How does a small helical protein hold a surface where a greasy patch lies among long, positively charged side chains? Nonpolar groups gain from being covered, while charged groups need water or a partner, and here the two are neighbors. The target is a LysR family transcriptional regulator from Ruegeria, possibly just one domain of it, and the binder is an 83-residue minibinder.

Target sequence: MENLDSDLLRTFVAVADAGSVTDGAARIHRSQSATSLQIKRLEAILGQPVFDRHGRGVVLSDTGRKLFPVAQEVTARLDAALREISQNTVRANCVWAYPTITGAPDLRRSLRPLPVNIRKSNWMSPAP

Starting binder: SDAELYKELMDILYENIDEMLEGEDDPENEKYMDKMMNMYDELKEEYEETGKIDPEALEEFKKLAKKYRKYRKKKKKEEKKNN

Backbone model:
């Protein structure tokens, strides 16, 4: 069973909110090429496009409209969970993301862990 | 036919997506990603507007994809030796 990776969902939400791949890529600090490839990967997993063309940008396709609220909720819950963990982790460990973990550097830190990353992820299993 | 050339264009890009994303942190991989996406987008846009694929442009894209695959094989061998 294919999993919808949280990076794919974040990219999808960013492009949808921005109305274009270019502006969406800027919001998530990725290149346009990587952003386009992530959208193409998401569409390959779903077997359907998630965007249609609209002028010089994009709008949600029918599949995109079904996915968008779910993608927003999932990514928002992941962000909230990371904020809670980082708040506690910061009090106990100054450089946490770093050896055993992953994620967004916004609230919790300087490295990547950045992503949940590692690629690995089972102890983070509620969120890919 | 032009439709077959378009399918070939898509197949080549899609078979390389995971590899390009895997190498995302490598600046040389980024250069390959940018070149391949630019050429892909130009050919796709031309096909959507005119129904045609320039065969010479597709051959250039195929050569770039081959060069990219050689680069990735070499890079992975270097990483394997250093592990």
């Amino acid at each position: 069973m294919e999993n919808l990776d949280s990076d794919l969902l974040r990219t999808f939400v960013a492009v949808a909110d921005a109305g274009s791949v270019t502006d969406g890529a800027a919001r998530i600090h990725r290149s346009q090429s990587a952003t386009s490839l992530q959208i193409k990967r998401l569409e390959a997993i779903l077997g359907q496009p998630v965007f249609d063309r609209h002028g010089r940008g994009v709008v949600l396709s029918d599949t995109g409209r079904k996915l968008f609220p779910v993608a927003q909720e999932v990514t928002a819950r992941l962000d909230a969970a990371l904020r809670e963990i980082s708040q506690n982790t910061v009090r106990a460990n100054c450089v946490w993301a770093y050896p055993t973990i992953t994620g967004a550097p916004d609230l919790r830190r300087s490295l990547r862990p950045l992503p949940v990353n590692i690629r690995k992820s089972n102890w983070m299993s509620p969120a890919p | 036919s032009d439709a077959e050339l378009y399918k070939e264009l898509m197949d080549i890009l899609y078979e390389n997506i995971d590899e390009m994303l895997e190498g995302e942190d490598d600046p040389e991989n980024e250069k390959y990603m940018d070149k391949m996406m630019n050429m892909y987008d130009e050919l796709k846009e031309e096909y959507e507007e005119t129904g045609k694929i320039d065969p010479e442009a597709l051959e250039e894209f195929k050569k770039l994809a081959k060069k990219y695959r050689k680069y990735r094989k070499k890079k992975k061998k270097e990483e394997k030796k250093n592990n």

All structures and binding effects here are computational predictions, with no experimental measurements behind them. Each step mutates the best binder so far, called the current lead, and is compared with it.

Binder Leu13, in the first helix, rests against target Leu37 and Lys40. Is L13R worth synthesizing for tighter binding? No, it is predicted to bind far worse. No reliable pose emerges, plausibly because arginine brings a positive charge to a nonpolar contact beside a lysine.

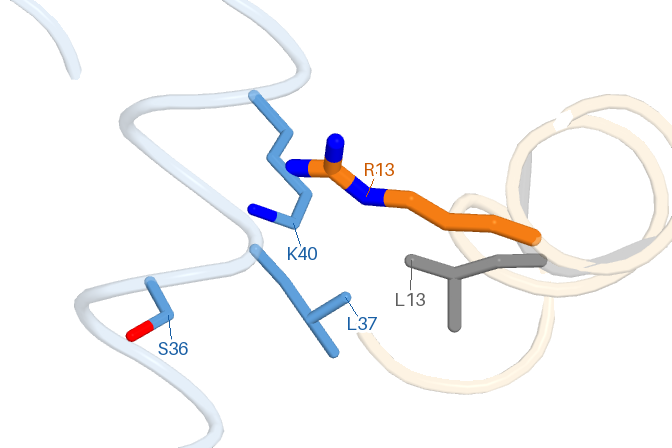
L13R beside target Ser36, Leu37 and Lys40, with the old side chain gray, the new one orange and target residues blue. These views use one predicted model apiece and draw its polar contacts as dashes; the text follows the consensus of the predictions, so the two can differ.

Binder Met20, in the same helix, also touches target Leu37. Does M20V impair binding? Yes, severely, according to the prediction. The complex has no convincing arrangement; short, branched valine may lack methionine's reach, and it suits helices less well.

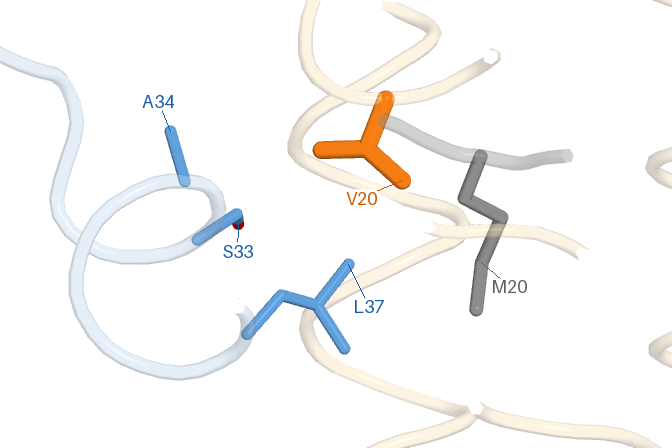
M20V with target Ser33, Ala34 and Leu37.

Binder Lys44, in the second helix, has no steady target contact. What happens to affinity with K44E? Predicted affinity rises. The glutamate forms salt bridges with target Lys40 and Arg53, and binder Met33 gains contact with target Ser33. Reversing the charge probably turns repulsion into attraction. This variant becomes the current lead.

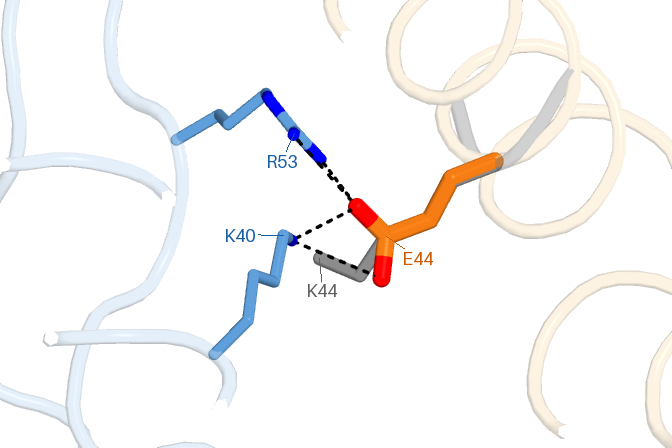
K44E with target Lys40 and Arg53.

Binder Met20 covers target Leu37, while Glu24, in the binder's connecting loop, pairs with target Arg30. Is M20R with E24L a gain-of-affinity combination? No, modelled affinity drops sharply, and no dependable pose remains. Either charging a nonpolar contact or removing a salt bridge could be responsible.

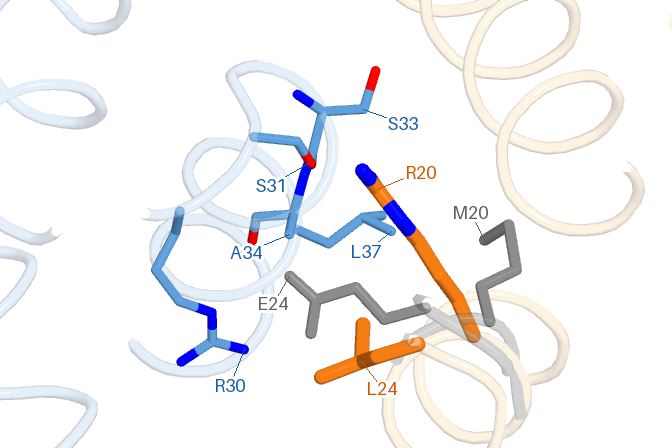
M20R and E24L with target Arg30, Ser31, Ser33, Ala34 and Leu37.

Binder Ile12, in the first helix, makes no lasting target contact, and Asp34, in the second, hydrogen-bonds to target Ser33. Would I12T with D34E hurt the binder's grip? No, it is expected to improve it. Thr12 also makes no lasting contact, Glu34 holds target Ser33 through a backbone hydrogen bond, and binder Met33 loses its contact with that serine. These changes do not clearly explain the gain, and neither mutation can take sole credit. Both are carried forward.

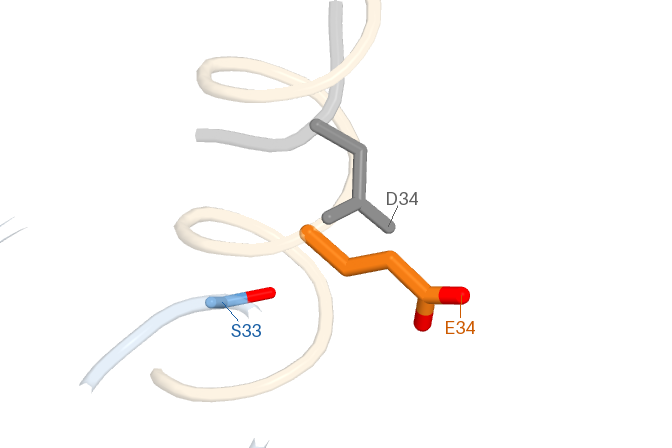
D34E with target Ser33.

Binder Leu13 lies against target Leu37, while Glu22, in the same helix, has no regular partner on the target. Is binding preserved, improved or reduced following L13M with E22V? Greatly reduced, in the prediction, with no trustworthy pose. Leucine's shape may matter, but valine could also unsettle the helix.

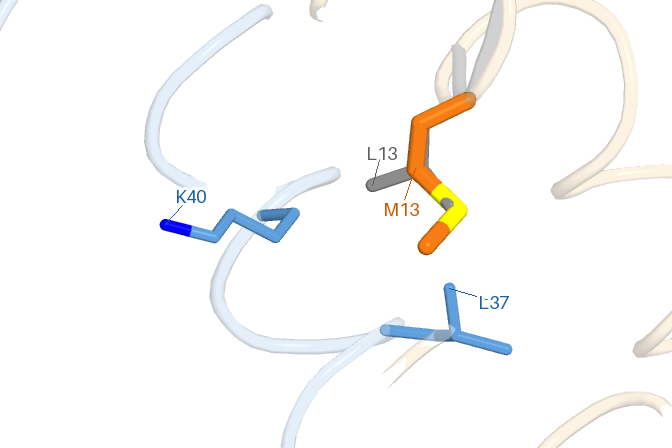
L13M with target Leu37 and Lys40.

Binder Glu45, in the second helix, only grazes target Arg53. Is E45S worth making? Probably not; predicted binding looks unchanged. Serine hydrogen-bonds to that arginine, perhaps trading one modest interaction for another. The current lead keeps Glu45.

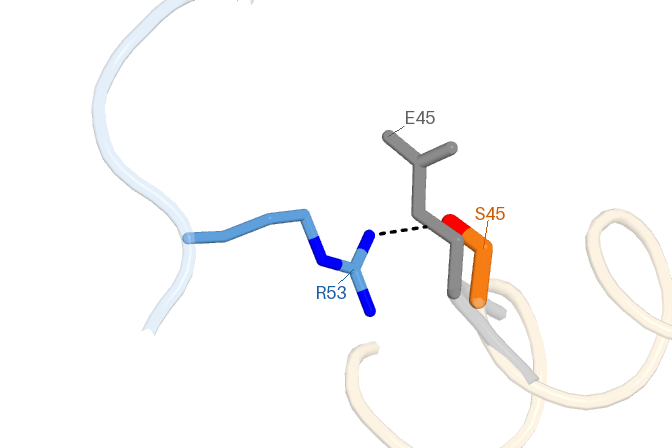
E45S with target Arg53.

Binder Tyr14, in the first helix, lies across target Lys40 and Ala44, while binder Glu24 pairs with target Arg30 and touches Ala34. Does Y14L with E24S impair binding? Yes, computed binding weakens. Leu14 retains only target Ala44, and Ser24 has no steady partner. The cost could come from reduced coverage, the missing salt bridge, or both.

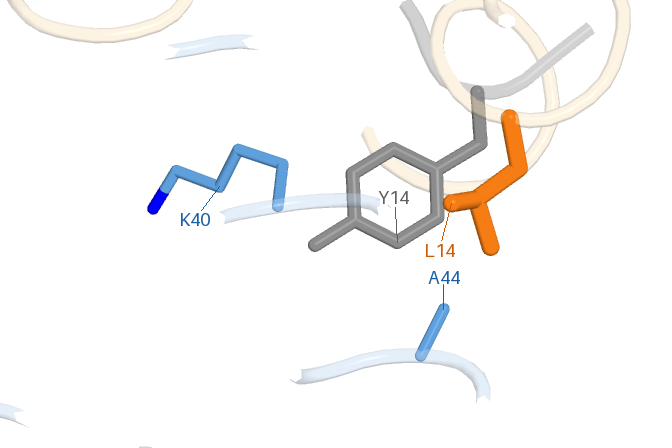
Y14L with target Lys40 and Ala44.

Binder Asp18, in the first helix, forms a salt bridge with target Arg41. What does D18M do to affinity? Predicted affinity falls steeply. Methionine still lies against the arginine, which suggests that mere contact cannot replace charge pairing here.

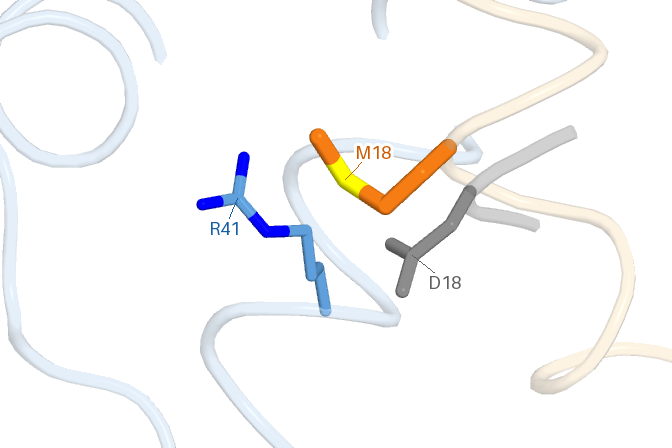
D18M with target Arg41.

Binder Ile17, next door, sits among target Leu37, Lys40 and Arg41. Is I17V a gain-of-affinity substitution? No, it reduces modelled affinity. Valine keeps target Leu37 and Arg41 but loses Lys40, which may be costly when nothing else compensates.

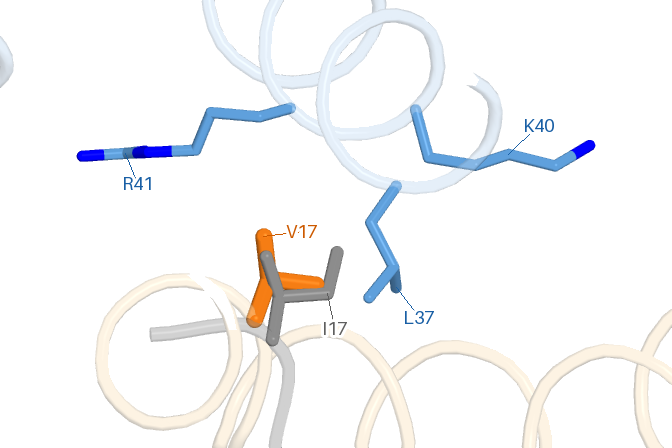
I17V with target Leu37, Lys40 and Arg41.

Binder Ile17 still touches those three target residues, and Asp41, in the binder's second helix, brushes target Arg53. Would I17S with D41L hurt the grip? No, the prediction is a firmer hold. Ser17 touches target Leu37 and Arg41, Leu41 just reaches target Lys40, and the pose shifts. Binder Tyr14 gains a hydrogen bond to the backbone of target Lys40, and both it and binder Leu21 now lean on target Arg41, although binder Met33 leaves target Leu37.

This reseating may explain the gain. Since valine at 17 fared worse, smaller is not simply better, and the contributions of the two mutations cannot be separated. Both enter the current lead.

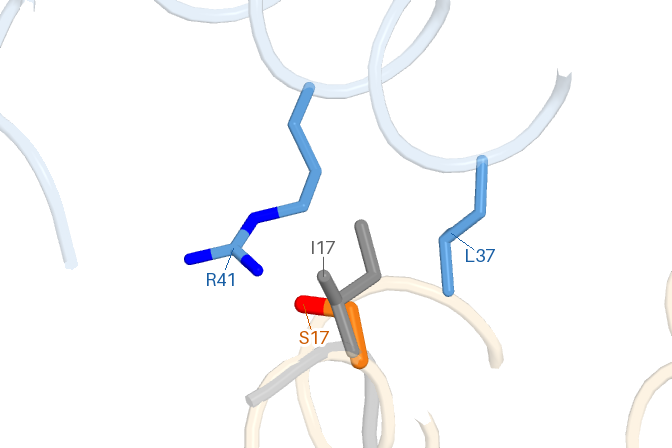
I17S with target Leu37 and Arg41.

Binder Leu21, late in the first helix, contacts target Ala34, Leu37, Gln38 and Arg41, while binder Glu24 meets target Arg30 and Ala34. Is binding preserved, improved or reduced after L21Q with E24Q? Reduced, by the calculation. Gln21 keeps only target Arg41, and Gln24 scarcely reaches its former partners. As the pose moves, binder Tyr14 loses target Arg41 and binder Ser17 loses target Leu37. Giving up nonpolar coverage and a charge pair together likely loosens the interface.

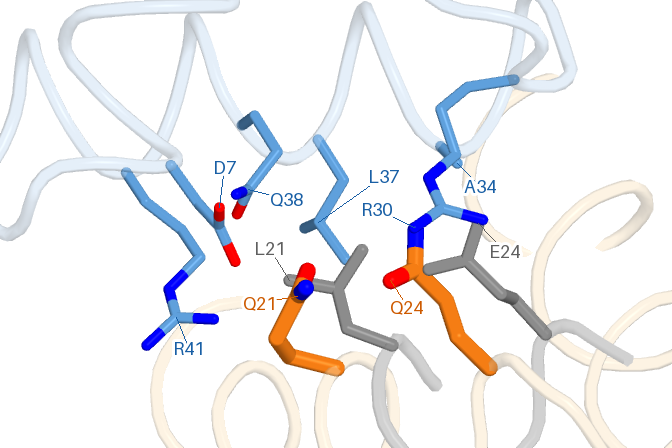
L21Q and E24Q with target Asp7, Arg30, Ala34, Leu37, Gln38 and Arg41.

Binder Asn38, in the second helix, touches Met124 in a target loop. Is N38D worth synthesizing? Probably not; expected binding is about the same. The pose shifts and aspartate finds no steady partner, so the original contact appears dispensable. Asn38 stays.

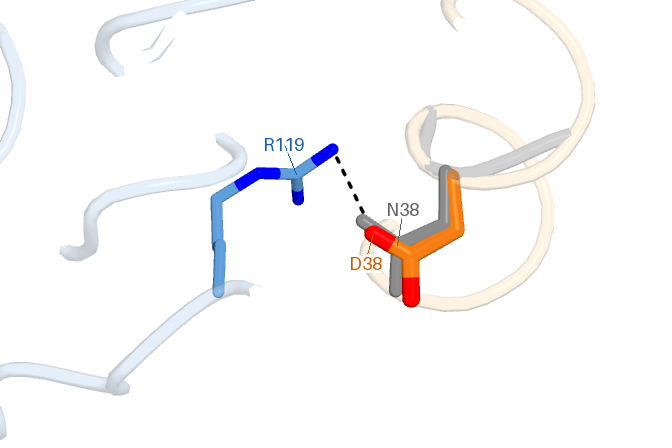
N38D with target Arg119.

Binder Glu30, early in the second helix, hydrogen-bonds to target Ser31 and Ser33. Does E30I impair binding? Yes, predicted binding suffers. In an altered pose, isoleucine only skims target Ser33, and its hydrocarbon side chain cannot supply the hydrogen bonds these serines seem to favor.

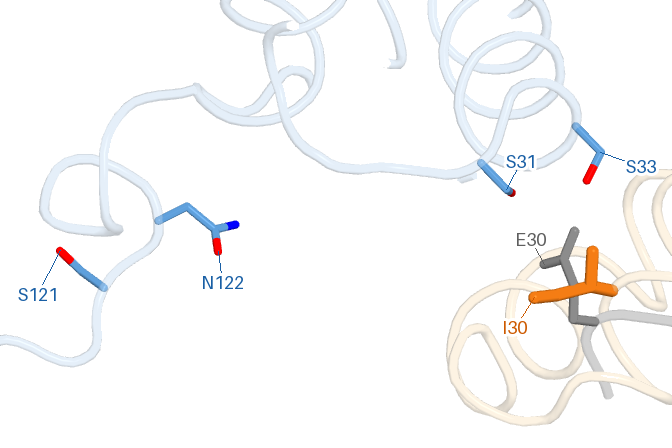
E30I with target Ser31, Ser33, Ser121 and Asn122.

Binder Glu34 now lightly touches target Ser33 and Trp123, while binder Glu45 forms a salt bridge with target Arg53. What happens to affinity with E34A and E45V? Modelled affinity holds steady. The pose shifts, with Ala34 grazing target Ser33 and Val45 grazing target Arg119 and Lys120. As with serine at 45, that position's charge seems optional. Neither mutation is kept.

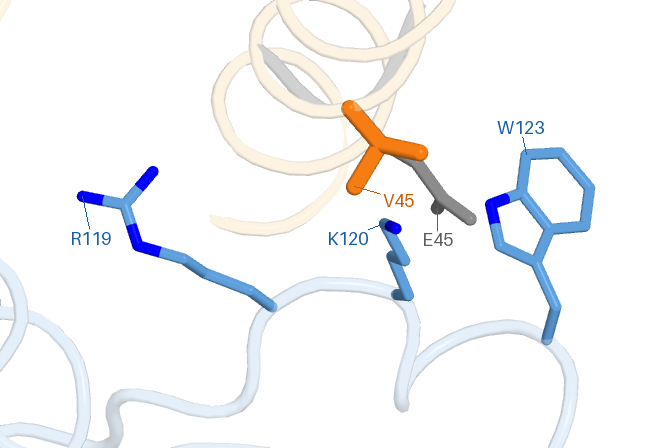
E45V with target Arg119, Lys120 and Trp123.

Binder Leu13 and Leu21 both touch target Leu37, and Leu21 also reaches target Ala34, Gln38 and Arg41. Is L13E with L21Q a gain-of-affinity combination? No, computed affinity falls a long way, and no credible pose is found. Two polar replacements probably strip away too much nonpolar cover, though their separate costs are unknown.

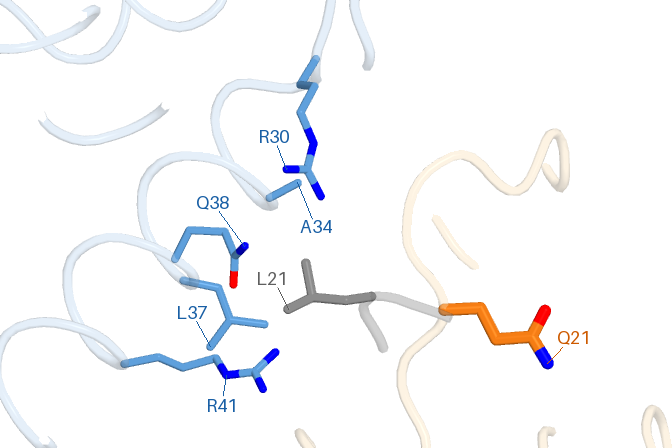
L21Q with target Arg30, Ala34, Leu37, Gln38 and Arg41.

Binder Glu30 still hydrogen-bonds to target Ser31 and Ser33. Would E30P hurt the grip? Yes, it is predicted to weaken it greatly. Proline makes no steady contact and the pose moves: binder Glu24 gains packing against target Arg30, but binder Tyr14 loses target Arg41. Like isoleucine, proline forfeits the hydrogen bonds, and its constrained backbone may add a further penalty.

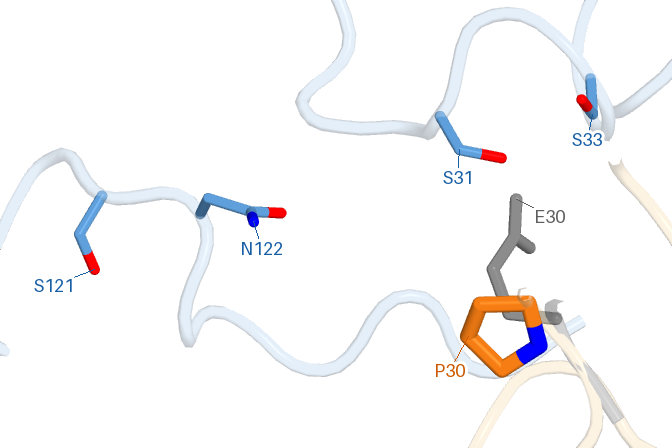
E30P with target Ser31, Ser33, Ser121 and Asn122.

The best design overall carries I12T, I17S, D34E, D41L and K44E. It is predicted to bind far better than the starting binder, with a confidently modelled interface.

Final binder: SDAELYKELMDTLYENSDEMLEGEDDPENEKYMEKMMNMYLELEEEYEETGKIDPEALEEFKKLAKKYRKYRKKKKKEEKKNN

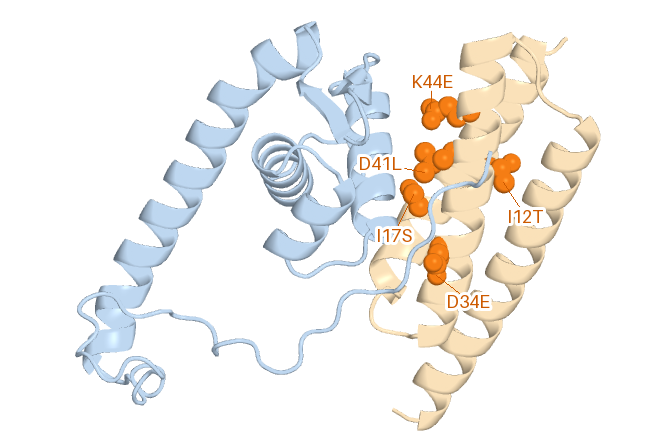
The final complex, with the target pale blue, the binder pale orange and side chains that differ from the start as orange spheres.

What does this target want from a binder? The predictions favor nonpolar cover around target Leu37, supplied by binder Leu13, Met20, Leu21 and Met37, with Tyr14 lying across target Lys40, Arg41 and Ala44. Around that patch, they favor acidic side chains: binder Asp18 for target Arg41, Glu44 for target Lys40, and Glu30 for target Ser31 and Ser33. Binder Glu24 opposite target Arg30 also looks worth keeping, although it is never changed alone. Serine at binder position 17 is favored in company with Leu41, while positions 34, 38 and 45 appear more forgiving.

The predictions argue against charging or shortening the side chains that cover target Leu37, putting lysine at binder position 44, and replacing binder Asp18 or Glu30 with nonpolar residues, above all proline at 30.